# Side-chain choices in a minibinder against a staphylococcal nucleotidyltransferase

The target was a nucleotidyltransferase family protein from Staphylococcus, possibly a single domain of it. Its site comprised a beta strand and the helices and loops around it.

Target sequence: MQQNLNGDILTDVNFKDFYQFYNKNDSLVTILTIPLTTSIPFGVLTVNENQNITMIEEKPKIKNYISGGCYIFNKEIIKKVPKNKNLKMTDFLEKLINDNISISSYVHNGVWIDAGTWEDLKKAKSIFL

Starting binder, 63 residues: MSRLRRRLREYLRRVREEGPDLPPLVIPLDEDGEDEPDAVLSVSPSPESEDLSPELLAAFRAR

The predicted pose of the binder on its target:
């Protein structure tokens, strides 16, 4: 049987594996994260204070991890939520990090929805339709 | 688990068709107990703009 959520839709994330990863870790929050590699399509130069070039790197690659917007929260996280405040998820996560609360990353190397990509595709479709 | 997969499939289909402005999907994860979930899954297509949702908080207070 074709198993997963990625028939003709937006992801091939295995949520069972995501939950099992959460269960193996002692973190209060586990975030599904997406690796992102970008490159600068130029030679990147380092220039010193005497205006001499000291290094060149051709098309350097930068690796980051972005949030996929998919979270598993332990029940105890409710005790960390500020009372009587509208708080964005990113601000809440930053507070947890600043309080030394462990947050784990479940890295997904496959297909996942990117909200920015969806907005760009939607705009493009609207222009040509 | 079959109910979880069905809810996720339907939610993600709606995101594809309607766009990312939908409320988050919040699912309590408590396979062993009936009274109080030990964890909550929250799925949102626009994570940077999401407020901590009342649905998330309610999932922990369901008992």
């Amino acid at each position: 049987m074709q198993q997963n959520l990625n028939g003709d839709i937006l992801t091939d994330v295995n949520f069972k594996d995501f939950y099992q990863f959460y269960n193996k870790n002692d973190s209060l929050v586990t975030i599904l994260t997406i690796p992102l590699t970008t490159s600068i399509p130029f030679g990147v130069l380092t220039v010193n204070e005497n205006q001499n070039i000291t290094m060149i790197e051709e098309k350097p690659k930068i690796k980051n991890y972005i949030s996929g917007g998919c979270y598993i929260f332990n029940k105890e996280i409710i005790k960390k939520v500020p009372k009587n405040k509208n708080l964005k998820m990113t601000d809440f996560l930053e507070k947890l990090i600043n309080d030394n609360i462990s947050i784990s990353s479940y890295v997904h190397n496959g297909v996942w929805i990117d909200a920015g990509t969806w907005e760009d595709l939607k705009k493009a479709k609207s222009i040509f339709l | 688990m079959s109910r979880l997969r069905r809810r996720l499939r339907e939610y993600l289909r709606r995101v594809r068709e309607e766009g990312p402005d939908l409320p988050p999907l919040v699912i309590p994860l408590d396979e062993d107990g009936e009274d109080e979930p030990d964890a909550v899954l929250s799925v949102s297509p626009s994570p940077e703009s999401e407020d901590l949702s009342p649905e998330l908080l309610a999932a922990f207070r369901a008992r």

All structures and changes in binding described here came from computation, not from measurement. Each candidate was made from the running best and compared with it.

## The first helix and surrounding contacts

The first candidate, L8R with L29H, was predicted to weaken binding greatly. Binder L8 had rested on target F15, and binder L29 on target Y19 and I72. Polar replacements plausibly suited these hydrophobic surfaces poorly, but no reliable model of the complex emerged.

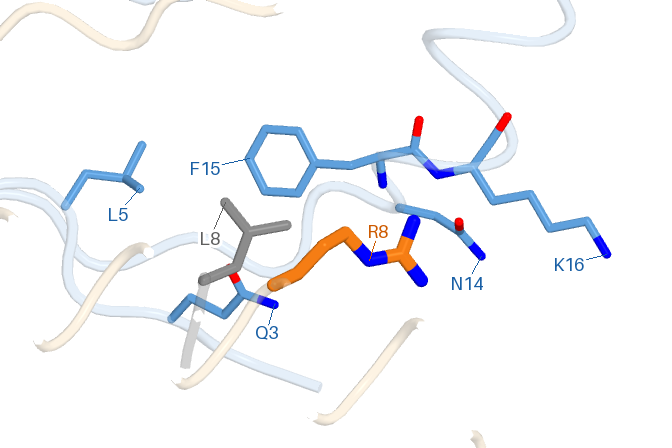
L8R near target N14, F15 and K16, with the old side chain gray, the new one orange and target residues blue. Each close-up shows one of several predicted models, with close polar atoms joined by dashes; some don't hold up in repeat predictions, and the text doesn't count them.

Together, R16Y, P47S, E50W and L52F left predicted affinity about the same and were not kept. Binder Y16 and F52 reached more of the target, while backbone hydrogen bonds to target M89 and L87 disappeared, so gains may have offset losses.

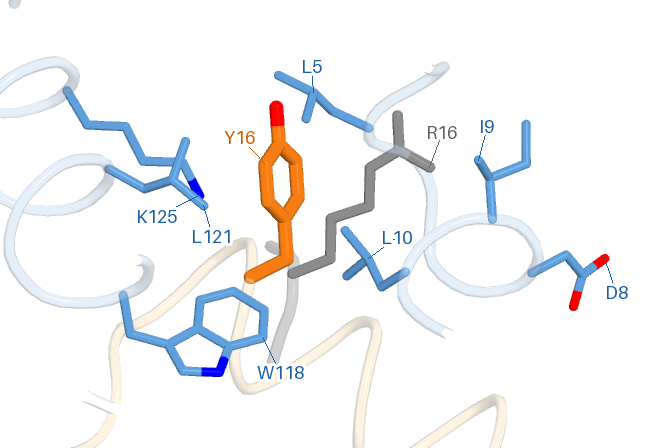
R16Y beside target L10, L121 and K125.

L8V alone was predicted to strengthen binding greatly and became the running best. Valine kept the contact with target F15 and added W112, while binder L4 and R5 also settled against F15. The shorter side chain probably let the first helix fit more closely.

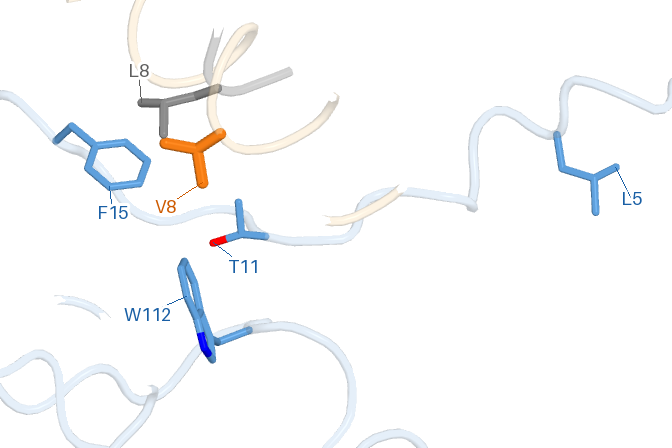
L8V with target F15 and W112.

Combining V8W, R9T, L12W and P20V gave a far poorer predicted binder. Both tryptophans found contacts, including target C70, but the binder shifted and its position 9 lost a hydrogen bond to the backbone of target T11. The bulky rings may have displaced the helix.

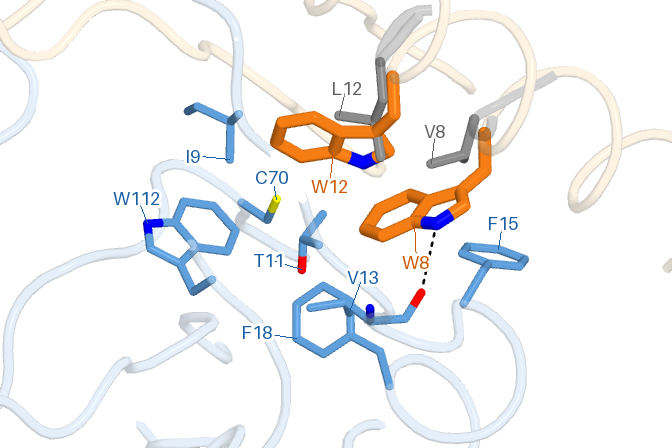
L12W and V8W near target F15, C70 and W112, with the old binder laid onto the new pose.

## The paired strand and its flanks

R5Q, S42I, S44F and D51R were jointly expected to enhance affinity, and all were carried forward. Binder I42 and F44 preserved the backbone hydrogen bonds to target Y71 and G69, and the new ring lay against target Y71 and M89. Binder Q5 bonded to the target backbone at V13 and F15 rather than D12 and V13, while R51 traded a salt bridge with target K88 for hydrogen bonds to target N86. The binder also shifted, and no single replacement could be credited.

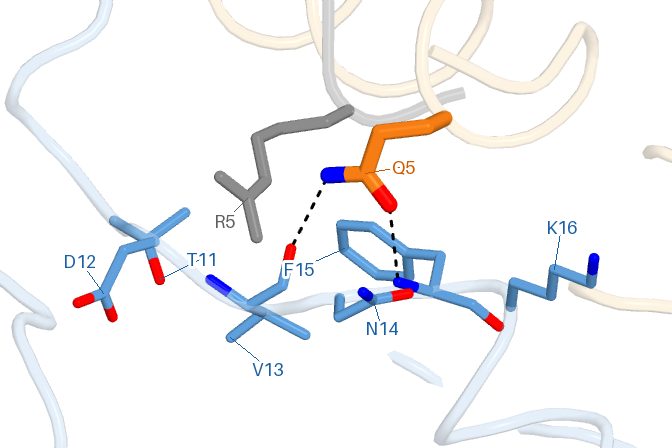
R5Q alongside target D12, V13, N14 and F15.

On its own, L52F was predicted to be harmless but no improvement, so leucine stayed. Phenylalanine met the same target cluster of F73, V81, M89 and F92 and added I78, while neighbouring binder R51 lost its hydrogen bonds to target N86. Leucine apparently filled the space well enough.

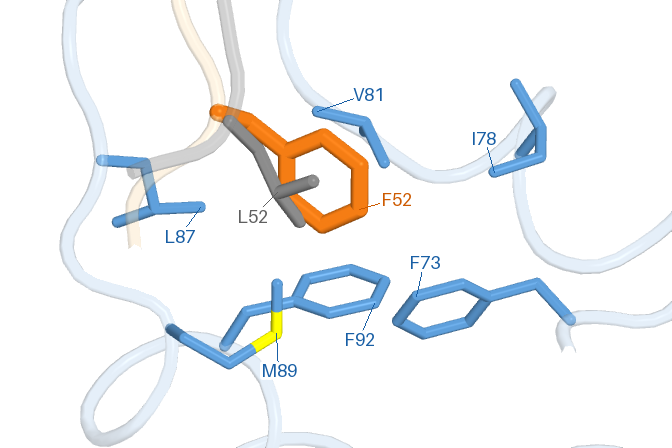
L52F among target F73, I78, V81, M89 and F92.

Predicted affinity was lower with L12Q and E50Y. Binder position 12 only grazed the target before and after. Binder E50, however, had lain against target Y71 and hydrogen-bonded to it, and tyrosine did neither, making this the likelier cause.

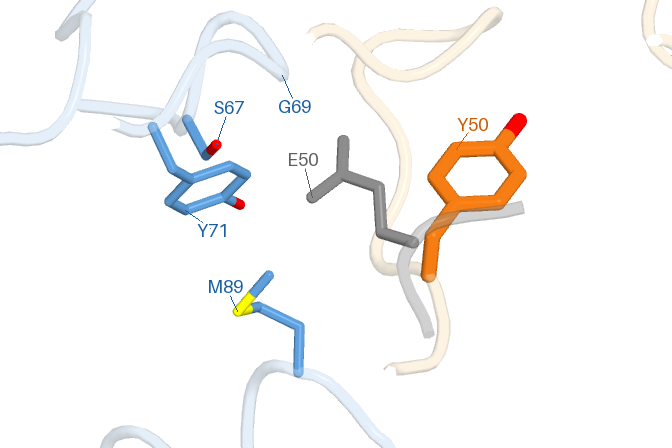
E50Y near target Y71 and M89.

L41I with F60A made little difference to predicted binding and was not retained. Binder I41 added target F15 and C70 to its contacts, whereas A60 largely withdrew from target K75 and I78. The two effects may have cancelled.

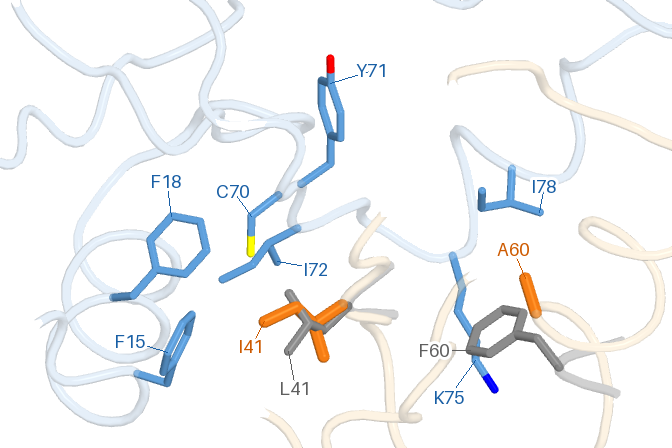
L41I and F60A with target F15, F18, C70, K75 and I78.

The candidate carrying E31D and I42T was a comparable predicted binder, leaving the running best unchanged. Binder position 31 lost its hydrogen bond to target Y19. Threonine, beta-branched like isoleucine, maintained both the backbone pairing with target Y71 and the contact with target F73.

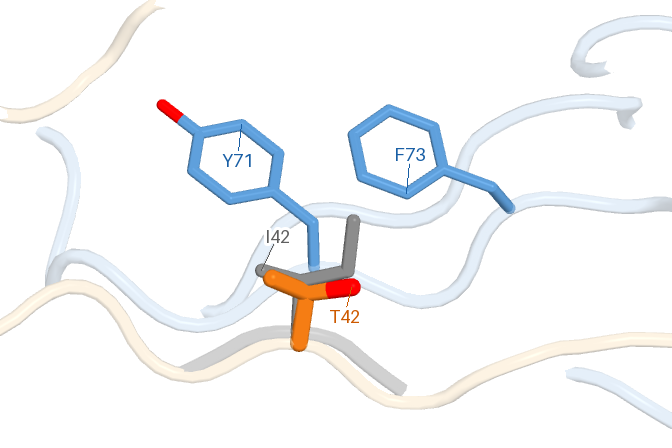
I42T beside target Y71 and F73.

V8L and L52Y together were expected to reduce affinity. Binder L8 still touched target F15, but it reversed the earlier favorable replacement. Binder Y52 lost target F73, M89 and F92. Since phenylalanine had been tolerated, the added hydroxyl may have been hard to bury there.

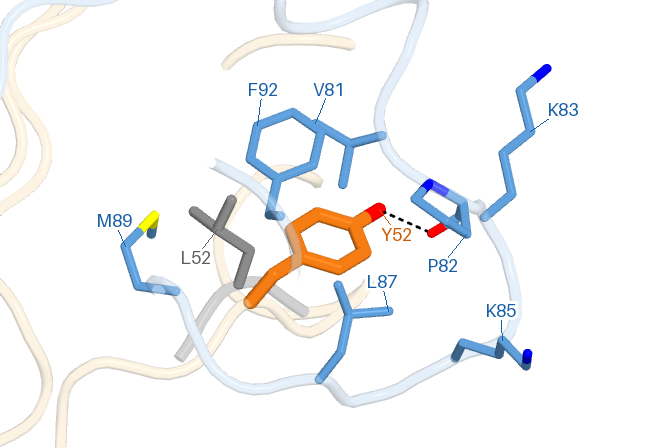
L52Y near target V81, L87, M89 and F92.

The set Q5L, L29V, V40L and F44S was predicted to be harmful. Binder L5 lacked the amide needed to hydrogen-bond to the target backbone. The smaller binder V29 lost target I72, and S44 gave up target Y71 and M89. Backbone pairing survived at binder positions 40 and 44, suggesting that pairing alone was not enough.

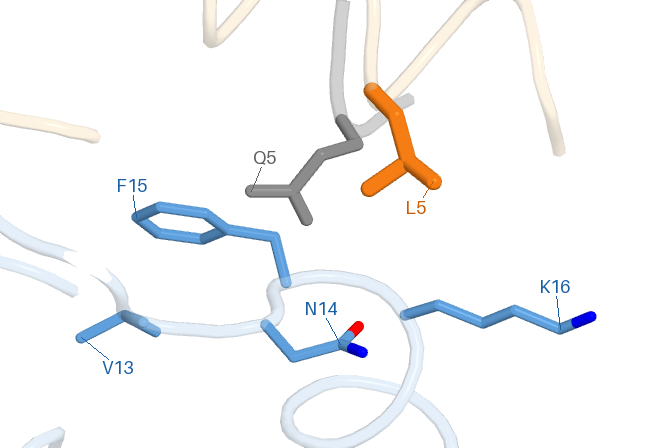
Q5L with target V13, N14, F15 and K16.

L29P, A39P, I42S and L57A yielded a poorer predicted binder. Although binder P39 gained contacts, P29 left target Y19 and I72, S42 left target F73, and A57 kept only glancing contacts. The combined loss of hydrophobic packing offered a plausible explanation.

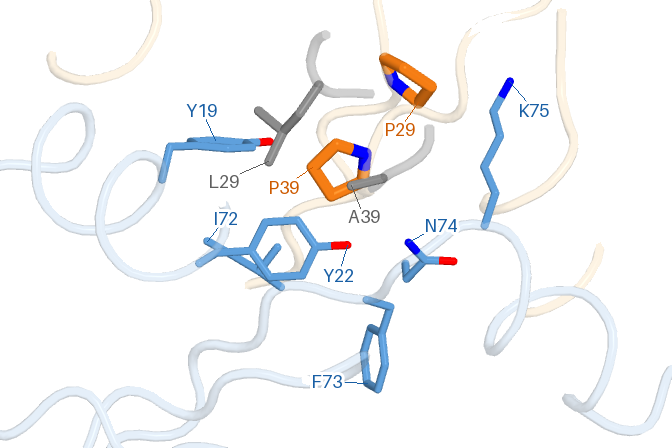
A39P and L29P near target Y19, Y22 and I72.

## The loops and the second helix

D30P with P37F was predicted to strengthen binding, and this candidate became the running best. Binder P30 packed against target Y19 in place of a hydrogen bond. Where binder P37 had only brushed target K75, phenylalanine lay against both K75 and I78. Either replacement may have helped by covering nonpolar surface, which even lysine offers along its carbon chain.

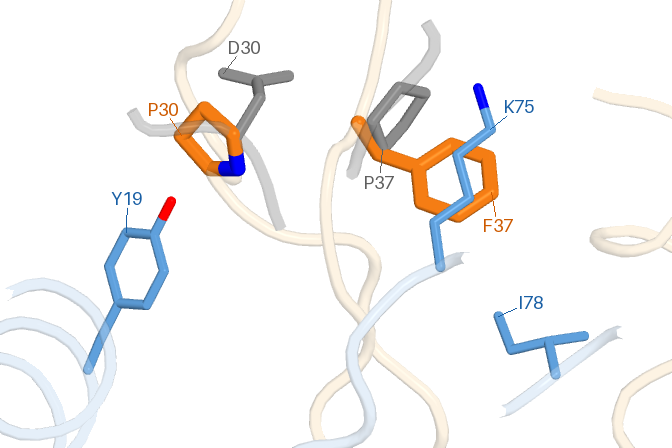
P37F and D30P beside target Y19, K75 and I78.

With R16Q, L41M, V43I and L52E, predicted affinity fell. Binder M41 and I43 gained contacts, but Q16 lost target D8, and E52 lost both the hydrophobic cluster and the backbone bond to target L87. Burying a carboxylate is costly, so L52E was the leading suspect.

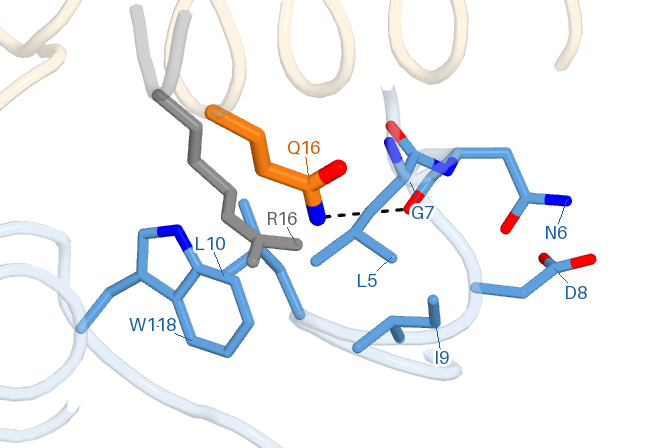
R16Q near target D8 and L10.

The single replacement L57E was predicted to be roughly neutral and was not adopted. Leucine had touched target F73 and I78, whereas glutamate met target K83 and hydrogen-bonded to the backbone of target N84. These polar alternatives may have compensated for the lost packing.

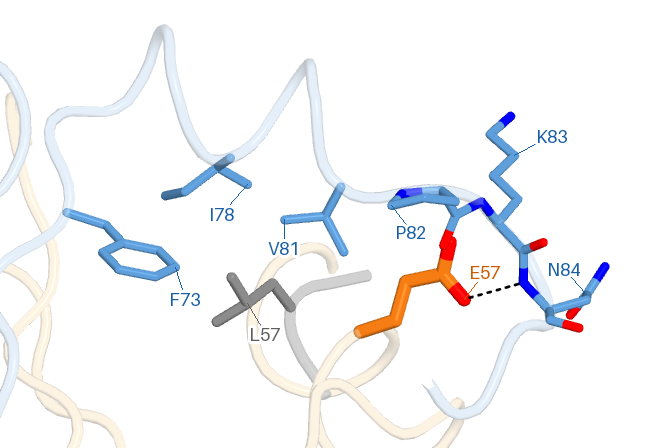
L57E with target F73, I78, K83 and N84.

## Along the target strand

F44L paired with E50V was expected to reduce affinity. Binder L44 kept the same target partners as phenylalanine, though without an aromatic ring. Binder V50 held its backbone bond to target M89 but lost the hydrogen bond and packing with target Y71, again suggesting a role for glutamate.

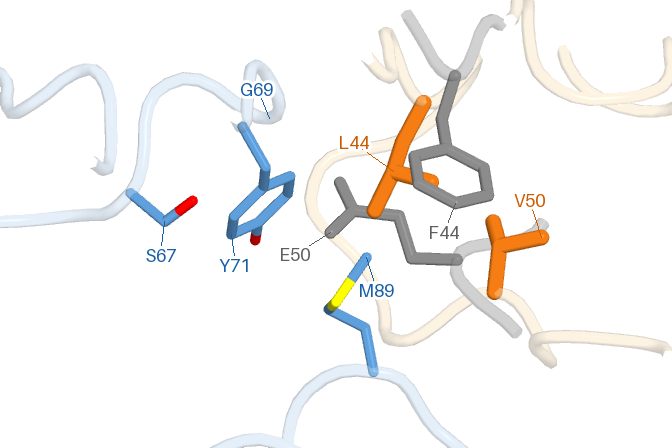
E50V and F44L around target G69, Y71 and M89.

L41P by itself was predicted to weaken binding. Proline touched target I72 instead of F18, and binder L29, P30 and V40 each lost a contact. Its short, constrained ring probably both failed to reach target F18 and distorted the binder strand.

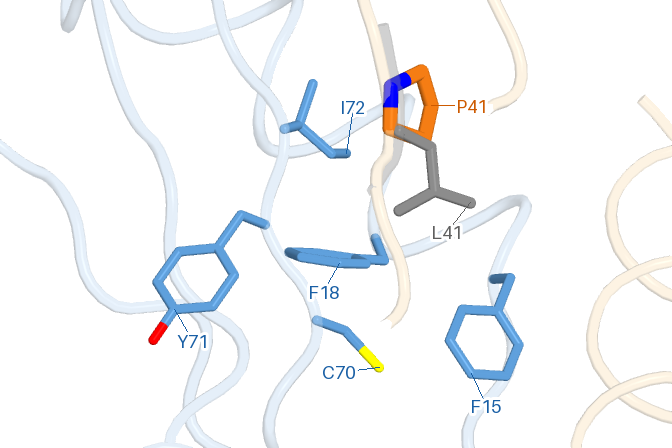
L41P near target F18, C70 and I72.

L22A, I42L, V43M and R63Q left predicted affinity essentially unchanged and were not kept. Binder position 22 stayed off the interface, L42 preserved the contacts of isoleucine, M43 added target F15, and Q63 lost a hydrogen bond to target K75. The strand seemed to tolerate these hydrophobic exchanges.

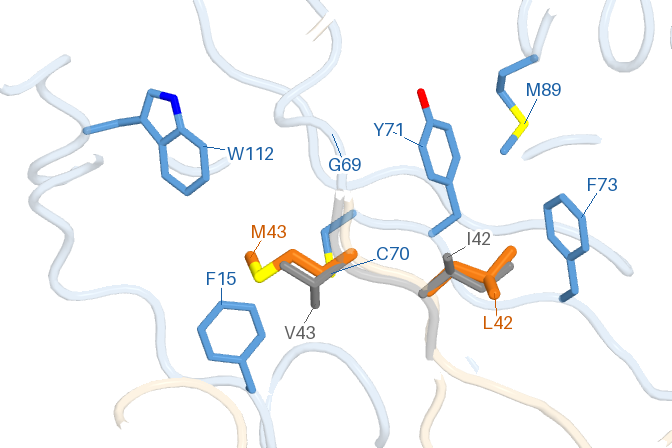
I42L and V43M beside target F15, C70, Y71 and F73.

## The interface as a whole

The overall best was the candidate that added D30P and P37F to L8V, R5Q, S42I, S44F and D51R. It was a far better predicted binder than the start, with a confidently modelled interface.

Final binder sequence: MSRLQRRVREYLRRVREEGPDLPPLVIPLPEDGEDEFDAVLIVFPSPESERLSPELLAAFRAR

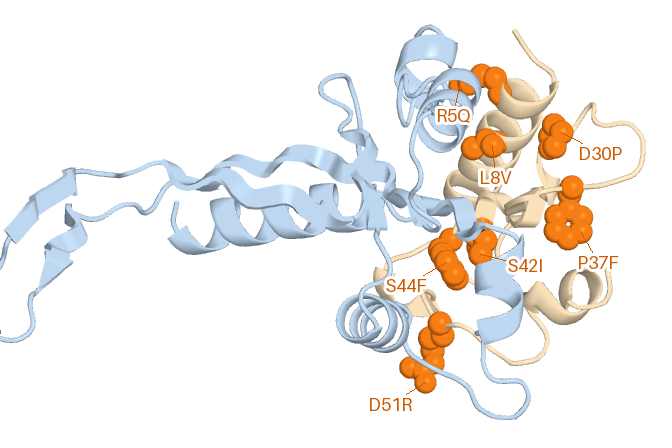
The final complex, with the target pale blue, the binder pale orange and side chains that differ from the start as orange spheres.

The predictions favored a binder whose positions 38, 40, 42 and 44 paired with the backbone of target K75, F73, Y71 and G69. Along that stretch they favored a nonpolar side chain at 41 reaching target F18, and isoleucine, leucine or threonine at 42 against target F73. The clearest single preference was for compact valine at binder position 8, against target F15. Leucine or phenylalanine at binder position 52 suited the cluster around target M89 and F92.

Evidence from combined replacements also favored binder L29 and P30 on target Y19, binder F37 on target K75 and I78, and binder F44 on target Y71 and M89, with hydrogen bonds from binder Q5, E50 and R51. The predictions argued against proline at binder position 41 and, less directly, against bulk or charge at 8, smaller or polar side chains at 29, hydroxyl or charged groups at 52, and replacements at 50 that gave up the hydrogen bond to target Y71.